# An antibody Fv against a YwqK family antitoxin

The Fv covered a surface of strands and flanking loops on a bacterial YwqK family antitoxin, where aromatic side chains lay among arginines and acidic residues. All structures and outcomes here were predicted by a structural model, and none was verified by experiment.

Target: MGAEEFGGDGVHVERHRDGSVRARGPVLDGKPEGYWEWFRLDGTKLRSGHFTDGEPVGEWATYDRQGRLYKTTQR

Starting Fv: VH: QITLKESGPTLVKPTQTLTLTCTVSGFSVNYASVHWIRQPPGKALEWLGVILLKGRTSYNAAFMSRLTITKDNSKNQVVLTMNNMDPVDTATYYCARLYPLFPALDYWGQGTLVTVSS VL: DIQMTQSPSSLSASVGDRVTITCKASQDALNIIAWYQQKPGKAPKLLIYDAEELETGVPDRFSGSGYGTDFTFTISSLQPEDIATYFCQQGVQFPRTFGQGTKLEIK

Folding the sequences together gives this model.
């Protein structure tokens, strides 16, 4: 995993070992903020949800390997 | 390079208070949470608790009446305090990091064995 | 609390064998399952997170699968250095809970 703090504000992208997108979303004050999406190595969506001040909030979604909504949870 | 290291006494007497300090390097406790986990000799891991980024704590109910976790952001340290120690609390105590994007403990300290005996 | 029930509790296999360990969660754990390797006298080492994602530097012979309540960890071709105890862990809610562990030995 990334060992470092985020860089500056703006959209941050974490990548799998092959360079494809693993997670992306906004950063504010060095912490996840706003809407974030996670992707599997094959590019299918894994998870989505919101952060405020680095902590999960609101409705979060988990997706199956076909990219279909599996379940939502409240955070 | 990310490291965590537990420090504190290795021998305490029953009824005494245990205080362990987790000192971290390579990341800031402002941006990743530190969890405490213990393992009695030959037994399964037991999650003790966490202090989250904004200072809120969550404790395992089995320990919460005698457990306190605090942090010092300026020293990059997280402190476990456990009151009223008993011989059954003999275990190796670990601190471990959780990066907020991925809900798994990706870096662990080496652990410190704490023996509780008379 | 979510209980993690791991099976088998121990197993013995030969180098090159395929090894499978399972965990069952007492409640829906989504896909928020991690697998750890622990060698004697050492701290656990993260191998797999989100049920199927390999941690950096973990060999391809390790894999995981599952969602909901049933999860599987596999070593496709057992190596001598894989002697360890393996634990699953749910990360979906507090308290975090671990499986009892599976002690893996080489025949």
């Amino acid at each position: 995993m990334g060992a470092e703090e985020f860089g500056g504000d703006g959209v941050h992208v974490e990548r799998h070992r092959d360079g494809s997108v693993r997670a992306r979303g906004p950063v504010l004050d060095g912490k996840p903020e706003g809407y974030w999406e996670w992707f599997r190595l094959d590019g299918t969506k894994l998870r989505s949800g919101h952060f405020t001040d680095g902590e999960p909030v609101g409705e979060w979604a988990t997706y199956d390997r076909q990219g279909r909504l599996y379940k939502t949870t409240q955070r | 390079q990310i490291t965590l290291k537990e420090s504190g006494p290795t021998l305490v007497k029953p009824t005494q208070t245990l205080t362990l300090t987790c000192t971290v390097s390579g990341f800031s406790v402002n941006y990743a949470s530190v969890h405490w986990i213990r393992q009695p000799p030959g037994k399964a891991l037991e999650w003790l608790g966490v202090i989250l980024l904004k200072g809120r704590t969550s404790y395992n109910a089995a320990f919460m009446s005698r457990l306190t976790i605090t942090k010092d952001n300026s020293k990059n340290q997280v402190v476990l305090t456990m009151n009223n120690m008993d011989p059954v609390d003999t275990a190796t105590y670990y601190c471990a990091r959780l990066y907020p994007l991925f809900p798994a403990l990706d870096y662990w300290g080496q652990g410190t064995l704490v023996t509780v005996s008379s | 609390d979510i209980q993690m029930t791991q099976s088998p509790s121990s197993l013995s296999a030969s180098v090159g064998d395929r090894v499978t360990i399972t965990c069952k969660a007492s409640q829906d754990a989504l896909n928020i399952i991690a697998w750890y390797q622990q060698k004697p006298g050492k701290a656990p080492k993260l191998l797999i997170y989100d049920a199927e994602e390999l941690e950096t530097g973990v060999p391809d012979r390790f894999s995981g699968s599952g969602y909901g309540t049933d999860f599987t960890f596999t070593i496709s071709s057992l190596q001598p250095e894989d002697i360890a105890t393996y634990f699953c862990q749910q990360g979906v809610q507090f308290p975090r809970t671990f499986g009892q562990g599976t002690k893996l030995e080489i025949k």

Numbering is sequential along each chain, not by an antibody scheme. At the start, heavy-chain L101 in CDR-H3 sat among target F6, P32, W36 and F51, while light-chain carboxylates paired with target R40, R47, R65 and K71. Each step was compared with the template, the best design up to that point.

## The rim and the target's N-terminus

Step 1 combined heavy-chain F27N with light-chain E55Y. F27 had no stable contact, while E55 hydrogen-bonded to the backbone of target M1. The variant scored below the template. N27 grazed target E4, and Y55 made a backbone hydrogen bond with target R17. Light-chain Y49 lost its hydrogen bond to target R22, which may have contributed.

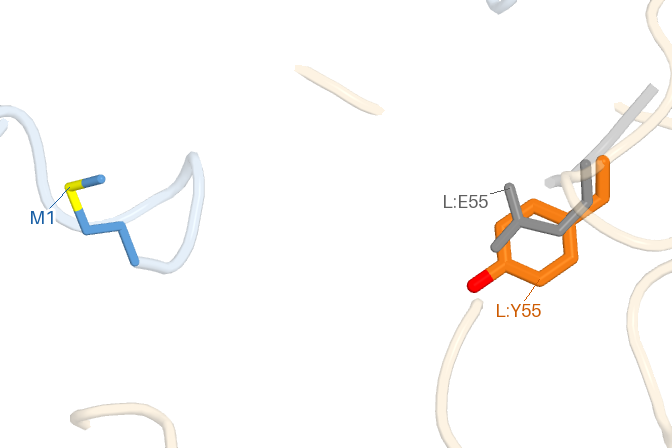
Light-chain E55Y beside target M1, with the old side chain gray, the new one orange and the target blue. The close-ups each come from a single predicted structure, whose polar contacts are dashed; some don't hold up in repeat predictions, and the text doesn't count them.

Step 2 made heavy-chain Y31E and P100L with light-chain Y49F. Y31 had rested on target G30 and K31, P100 had brushed target P32, F51 and G54, and Y49 had contacted target M1 and R22. Predicted affinity was lower. L100 lay against target P32 and G54, but E31 sat near the like charge of target E5, and F49 lacked the hydroxyl that had bonded to target R22. Either could explain the drop.

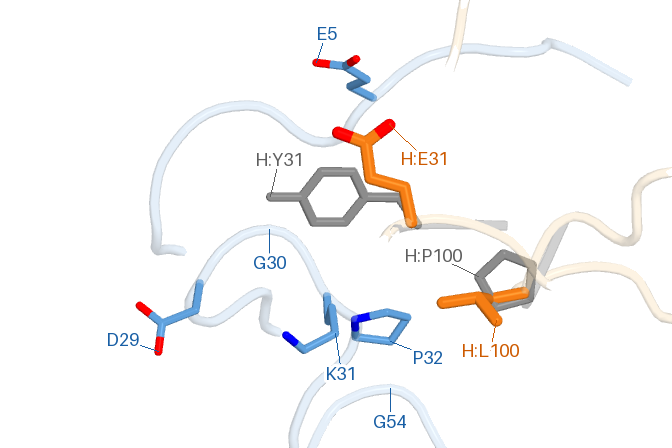
Heavy-chain Y31E and P100L with target E5, G30, K31, P32 and G54.

## The central strands and neighbouring loops

Step 3 paired heavy-chain P103F with light-chain I32Y, replacing residues that only skimmed target R47. The variant outperformed the template in silico and replaced it. F103 lay against target R47 and W60, while Y32 leaned on R47 and hydrogen-bonded to it and to target R75. Aromatic rings suit the flat guanidinium group of arginine and probably filled spare room here, though the credit could not be divided.

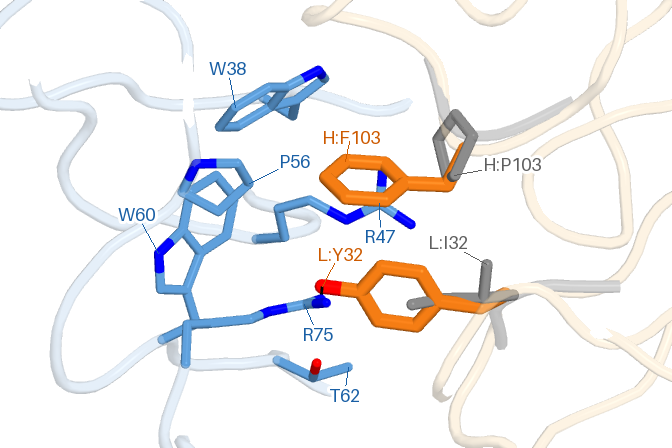
Light-chain I32Y and heavy-chain P103F with target W38, R47, W60 and R75.

Step 4 introduced heavy-chain Y99F with light-chain L30I and D50N. Y99 had touched target F6 and bonded to the backbone of target A3. L30 had rested on target T62, Y70 and K71, and D50 had formed salt bridges with target R22 and R47. The variant scored far below the template and could not be placed reliably. Neutralizing D50 among arginines was a plausible cause, but was not isolated.

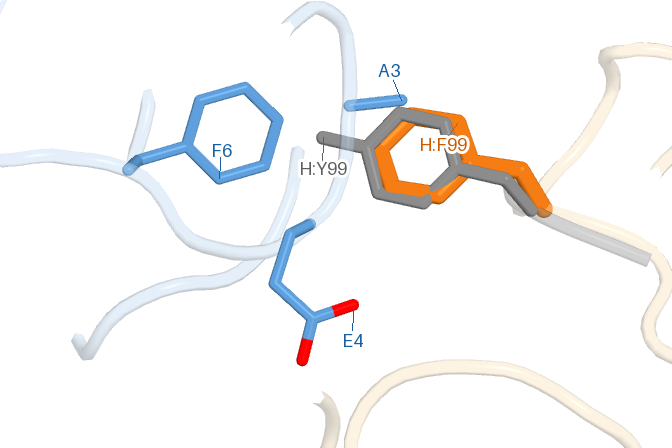
Heavy-chain Y99F, overlaid on the template's pose, with target A3, E4 and F6.

Step 5 made heavy-chain L53Y with light-chain N31F and V92S. L53 had contacted target G54 and E55, N31 had touched target L46 and hydrogen-bonded to R47, and V92 had grazed target R75. This was a much poorer predicted binder. Y53 met target K31 and G54, F31 covered target L46, R47 and T62, and S92 had no lasting partner. The added rings may not have repaid the lost hydrogen bonds to target E55 and R47.

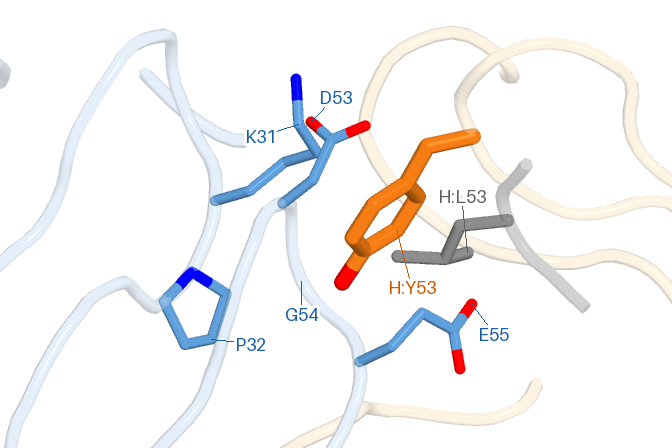
Heavy-chain L53Y with target K31, G54 and E55.

Step 6 combined heavy-chain Y31K with light-chain E53Y. Y31 had lain on target G30 and K31, and E53 had hydrogen-bonded to target H16. Predicted affinity was about unchanged, and the template stayed. The lysine kept the old contacts and bonded to the backbone of target D29, while Y53 rested on target H16 and L41. Gains and losses apparently balanced.

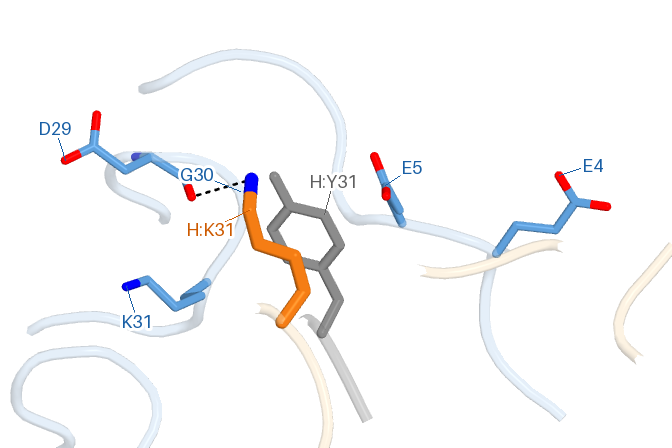
Heavy-chain Y31K with target D29, G30 and K31.

## CDR-L2 and CDR-H3

Step 7 made light-chain N31R, D50E and L54R. N31 and D50 had both engaged target L46 and R47, D50 had also paired with target R22, and L54 had leaned on target R17. Predicted affinity was far lower, and no dependable binding mode emerged. The new arginines probably faced repulsion from the target's own, and the longer glutamate may have misplaced its carboxylate.

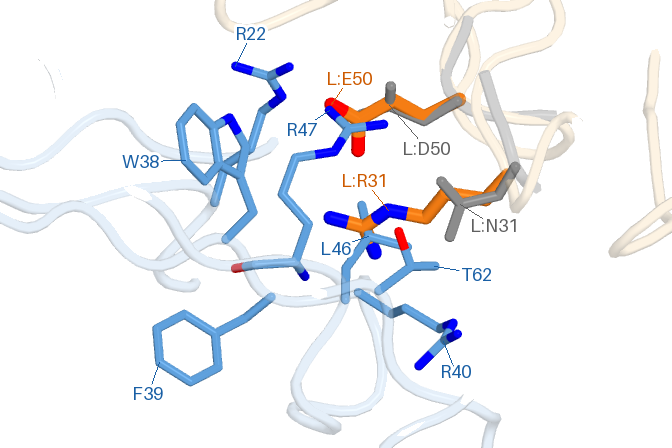
Light-chain N31R and D50E, overlaid on the template's pose, with target R22, L46 and R47.

Step 8 joined heavy-chain L101H to light-chain E52T and E53S. L101 had occupied the hydrophobic patch around target W36, with backbone hydrogen bonds to target R22 and W38. E52 had paired with target R40 and R65, and E53 with target H16. The variant underperformed heavily in silico, leaving its position uncertain. A polar histidine likely suited the patch poorly, although removing the carboxylates could also have mattered.

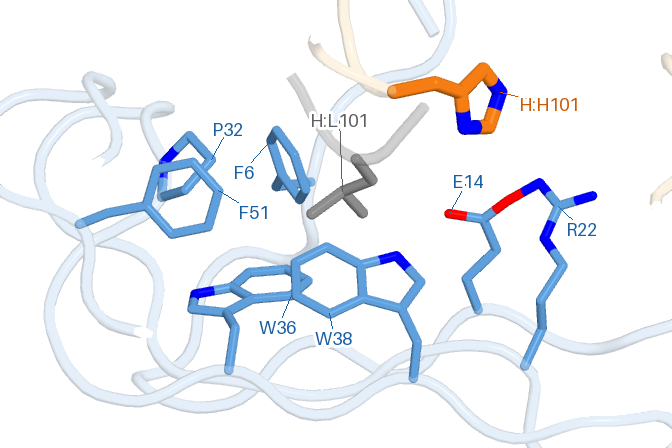
Heavy-chain L101H with target F6, P32, W36, W38 and F51.

Step 9 made heavy-chain P100L and F103H. P100 had touched target P32, and F103 had covered target R47 and W60. The design scored far below the template and gave no trustworthy complex. Histidine may have been too small and polar to replace phenylalanine, but P100L, also present in step 2, could not be cleared.

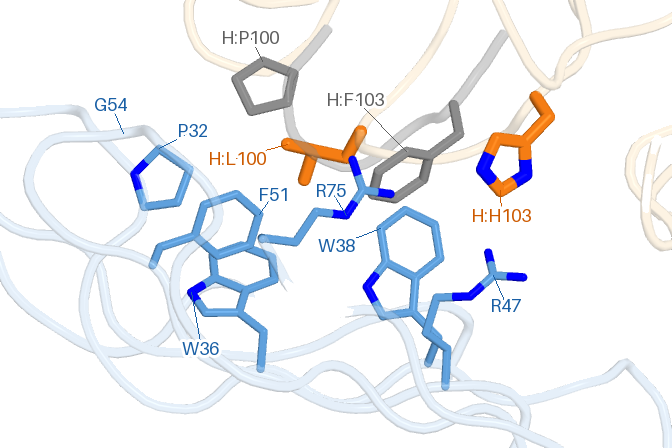
Heavy-chain P100L and F103H with target P32, W38, R47 and F51.

Step 10 combined heavy-chain F102K with light-chain I33L and E53Y. F102 had contacted target A3 and R22, I33 had no stable contact, and E53 had bonded to target H16. This was a better predicted binder and became the template. K102 lay along target R22, L33 stayed off the interface, and Y53 again met target H16 and L41. Heavy-chain Y99 gained a hydrogen bond to target E14, but that had also appeared in step 6, so the contacts did not clearly explain the gain.

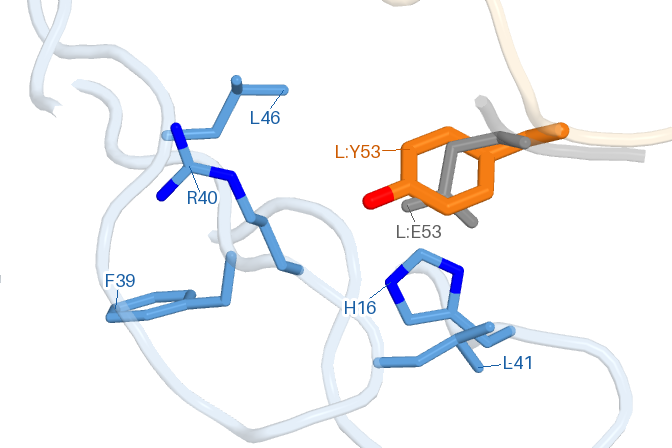
Light-chain E53Y with target H16, L41 and L46.

## Around target R47 and F51

Step 11 paired heavy-chain P100Y with light-chain Y32R. P100 had sat against target F6 and F51, and Y32 had hydrogen-bonded to target R47 and R75. Predicted affinity was much lower. Y100 reached target F51 and P56, while R32 put a positive charge beside target R47 and R75. Trading hydrogen bonds for repulsion was the likeliest cost.

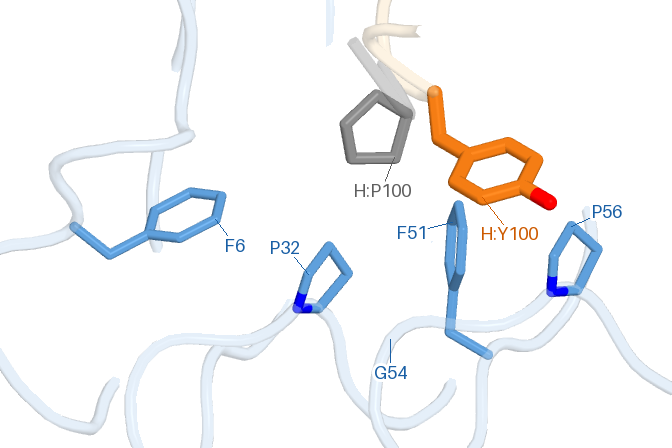
Heavy-chain P100Y with target F6, F51 and P56.

Step 12 made heavy-chain N30Y and L52A with light-chain Y32F. N30 had skimmed target K31, L52 had touched target E55, and Y32 had held target R47 and R75. The variant underperformed the template in silico. Y30 bonded to target D29, and A52 still reached target E55. F32 contacted target R47, W60 and R75 without hydrogen bonds, suggesting that the tyrosine hydroxyl mattered, although light-chain D28 also lost contact with target Y70.

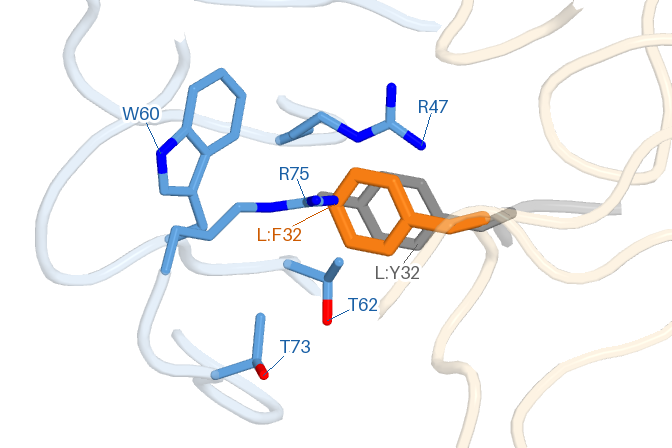
Light-chain Y32F with target R47, W60 and R75.

Step 13 introduced heavy-chain S28W, K102W and F103I. S28 had no lasting contact, K102 had lain along target R22, and F103 had spanned target W38, R47 and W60. The result scored far below the template. W28 found no partner, W102 met target E14 and R22, and I103 scarcely reached target R47. Losing the broad contact of the phenyl ring probably outweighed any gain.

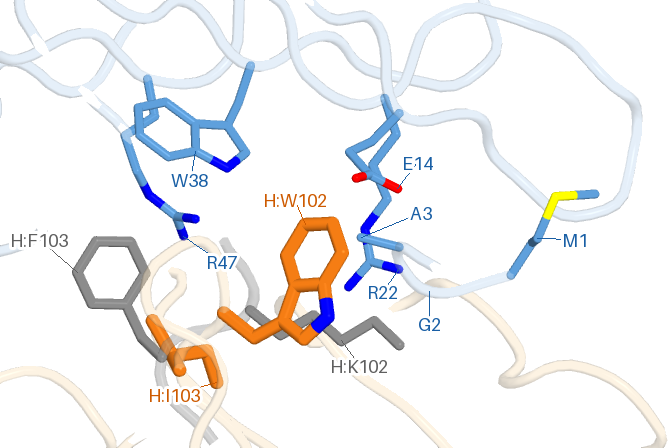
Heavy-chain F103I and K102W with target E14, R22, W38 and R47.

Step 14 combined heavy-chain F103T with light-chain Y53F and L54V. F103 had occupied the same site, Y53 had touched target H16 and L41, and L54 had rested on target R17. It was a poorer predicted binder. F53 contacted target H16, R22, F39 and L46, but T103 and V54 only brushed target R47 and R17, respectively. The shorter side chains seemed to leave gaps.

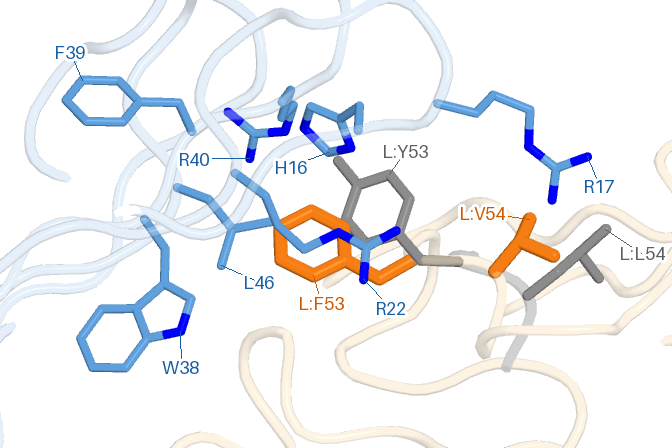
Light-chain Y53F and L54V with target H16, R17, R22, F39 and L46.

## CDR-H1 and the aromatic patch

Step 15 made heavy-chain A32Y and P100V with light-chain Y53D. A32 had no stable contact, P100 had touched target F6 and F51, and Y53 had lain on target H16 and L41. Predicted affinity was higher, and all three edits entered the template. Heavy-chain Y32 reached target E5 and F6, V100 met target F51 and P56, and light-chain D53 only grazed target H16 and R22. The surface newly covered by the tyrosine was a plausible source of the gain.

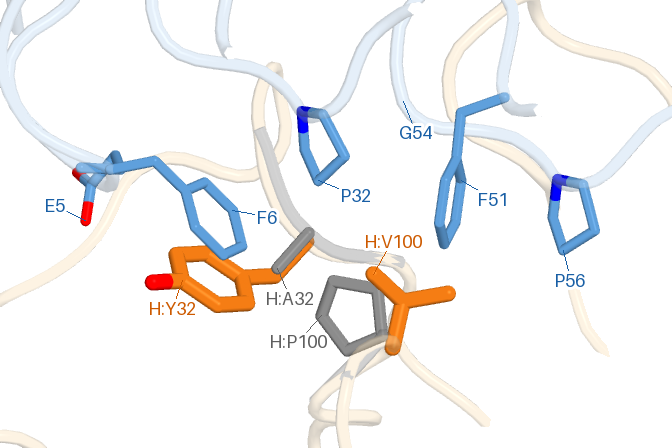
Heavy-chain P100V and A32Y with target E5, F6, F51 and P56.

Step 16 paired heavy-chain Y31K with the reversion V100P. Y31 had contacted target E5, G30 and K31, and V100 had met target F51 and P56. The variant scored about level with the template, which was kept. The lysine formed a salt bridge with target D29, and P100 touched target F6, P32 and F51. Because Y31K had also appeared in a neutral step earlier, proline and valine seemed roughly interchangeable here.

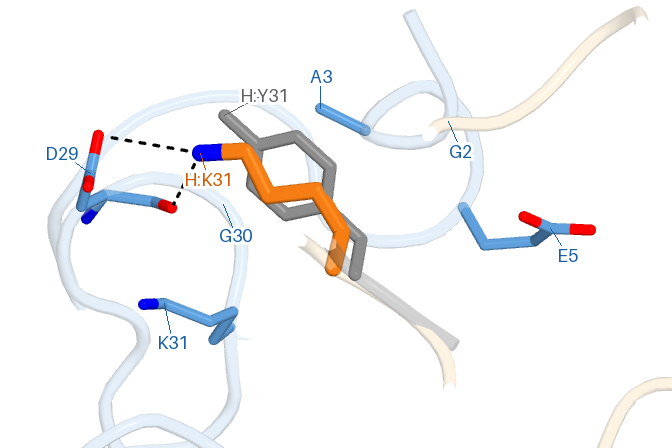
Heavy-chain Y31K with target E5, D29, G30 and K31.

Step 17 combined heavy-chain L101Y and F103W with light-chain D50I. L101 had nestled among target F6, W36 and F51, F103 had covered target W38, R47 and W60, and D50 had touched target L46 and paired with R47. The variant was a far poorer predicted binder, with no reliable placement. The larger rings may have crowded their sites, while isoleucine could not keep the salt bridge.

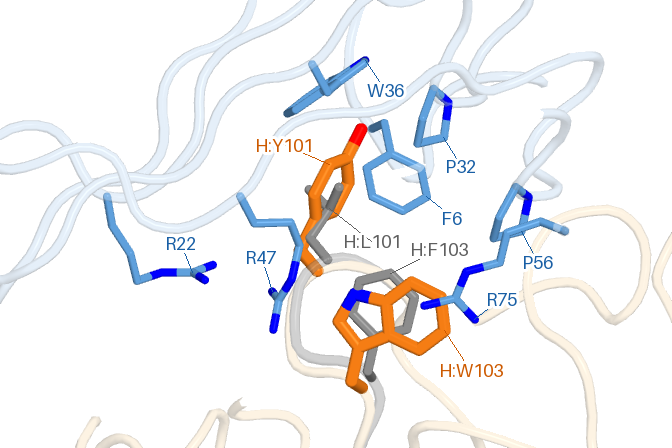
Heavy-chain L101Y and F103W, overlaid on the template's pose, with target F6, W36 and R47.

## The whole interface

The best design was the template from step 15, which scored far above the start and had a confidently modelled interface. It carried heavy-chain A32Y, P100V, F102K and P103F, and light-chain I32Y, I33L and E53D.

Final Fv: VH: QITLKESGPTLVKPTQTLTLTCTVSGFSVNYYSVHWIRQPPGKALEWLGVILLKGRTSYNAAFMSRLTITKDNSKNQVVLTMNNMDPVDTATYYCARLYVLKFALDYWGQGTLVTVSS VL: DIQMTQSPSSLSASVGDRVTITCKASQDALNYLAWYQQKPGKAPKLLIYDAEDLETGVPDRFSGSGYGTDFTFTISSLQPEDIATYFCQQGVQFPRTFGQGTKLEIK

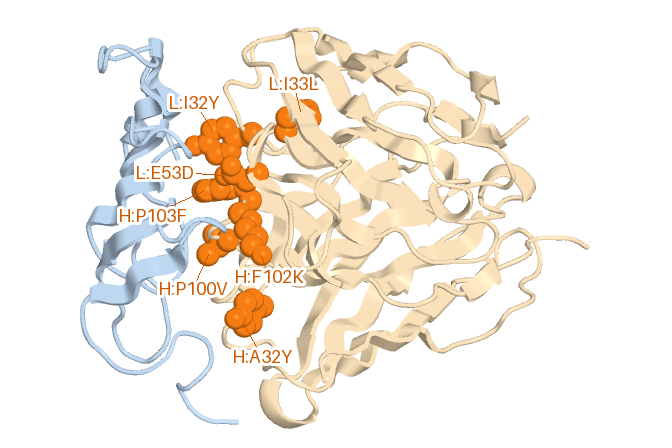
The final complex, with the target pale blue, the binder pale orange and side chains that differ from the start as orange spheres.

Every step bundled edits, so preferences at single positions remained inferences. The predictions favored surrounding target R47 with a phenyl ring at heavy-chain 103, a tyrosine at light-chain 32 that also bonded to target R75, and an aspartate at light-chain 50. On the patch formed by target F6, W36 and F51, they favored leucine at heavy-chain 101, a compact valine or proline at 100, and tyrosine at 32.

At the edges, light-chain D28, E52 and D60 formed modelled salt bridges with target K71, R65 and R17, and heavy-chain K54 with target D53. Heavy-chain 31 accepted tyrosine or lysine, and light-chain 53 accepted tyrosine or an acid.

The predictions argued against arginines facing target R47 and R75, an acid beside target E5, and removing the carboxylates at light-chain 50 and 52. They also disfavored every variant that replaced heavy-chain L101 or F103, pointing to a need for hydrophobic side chains of closely matched size at the centre of the interface.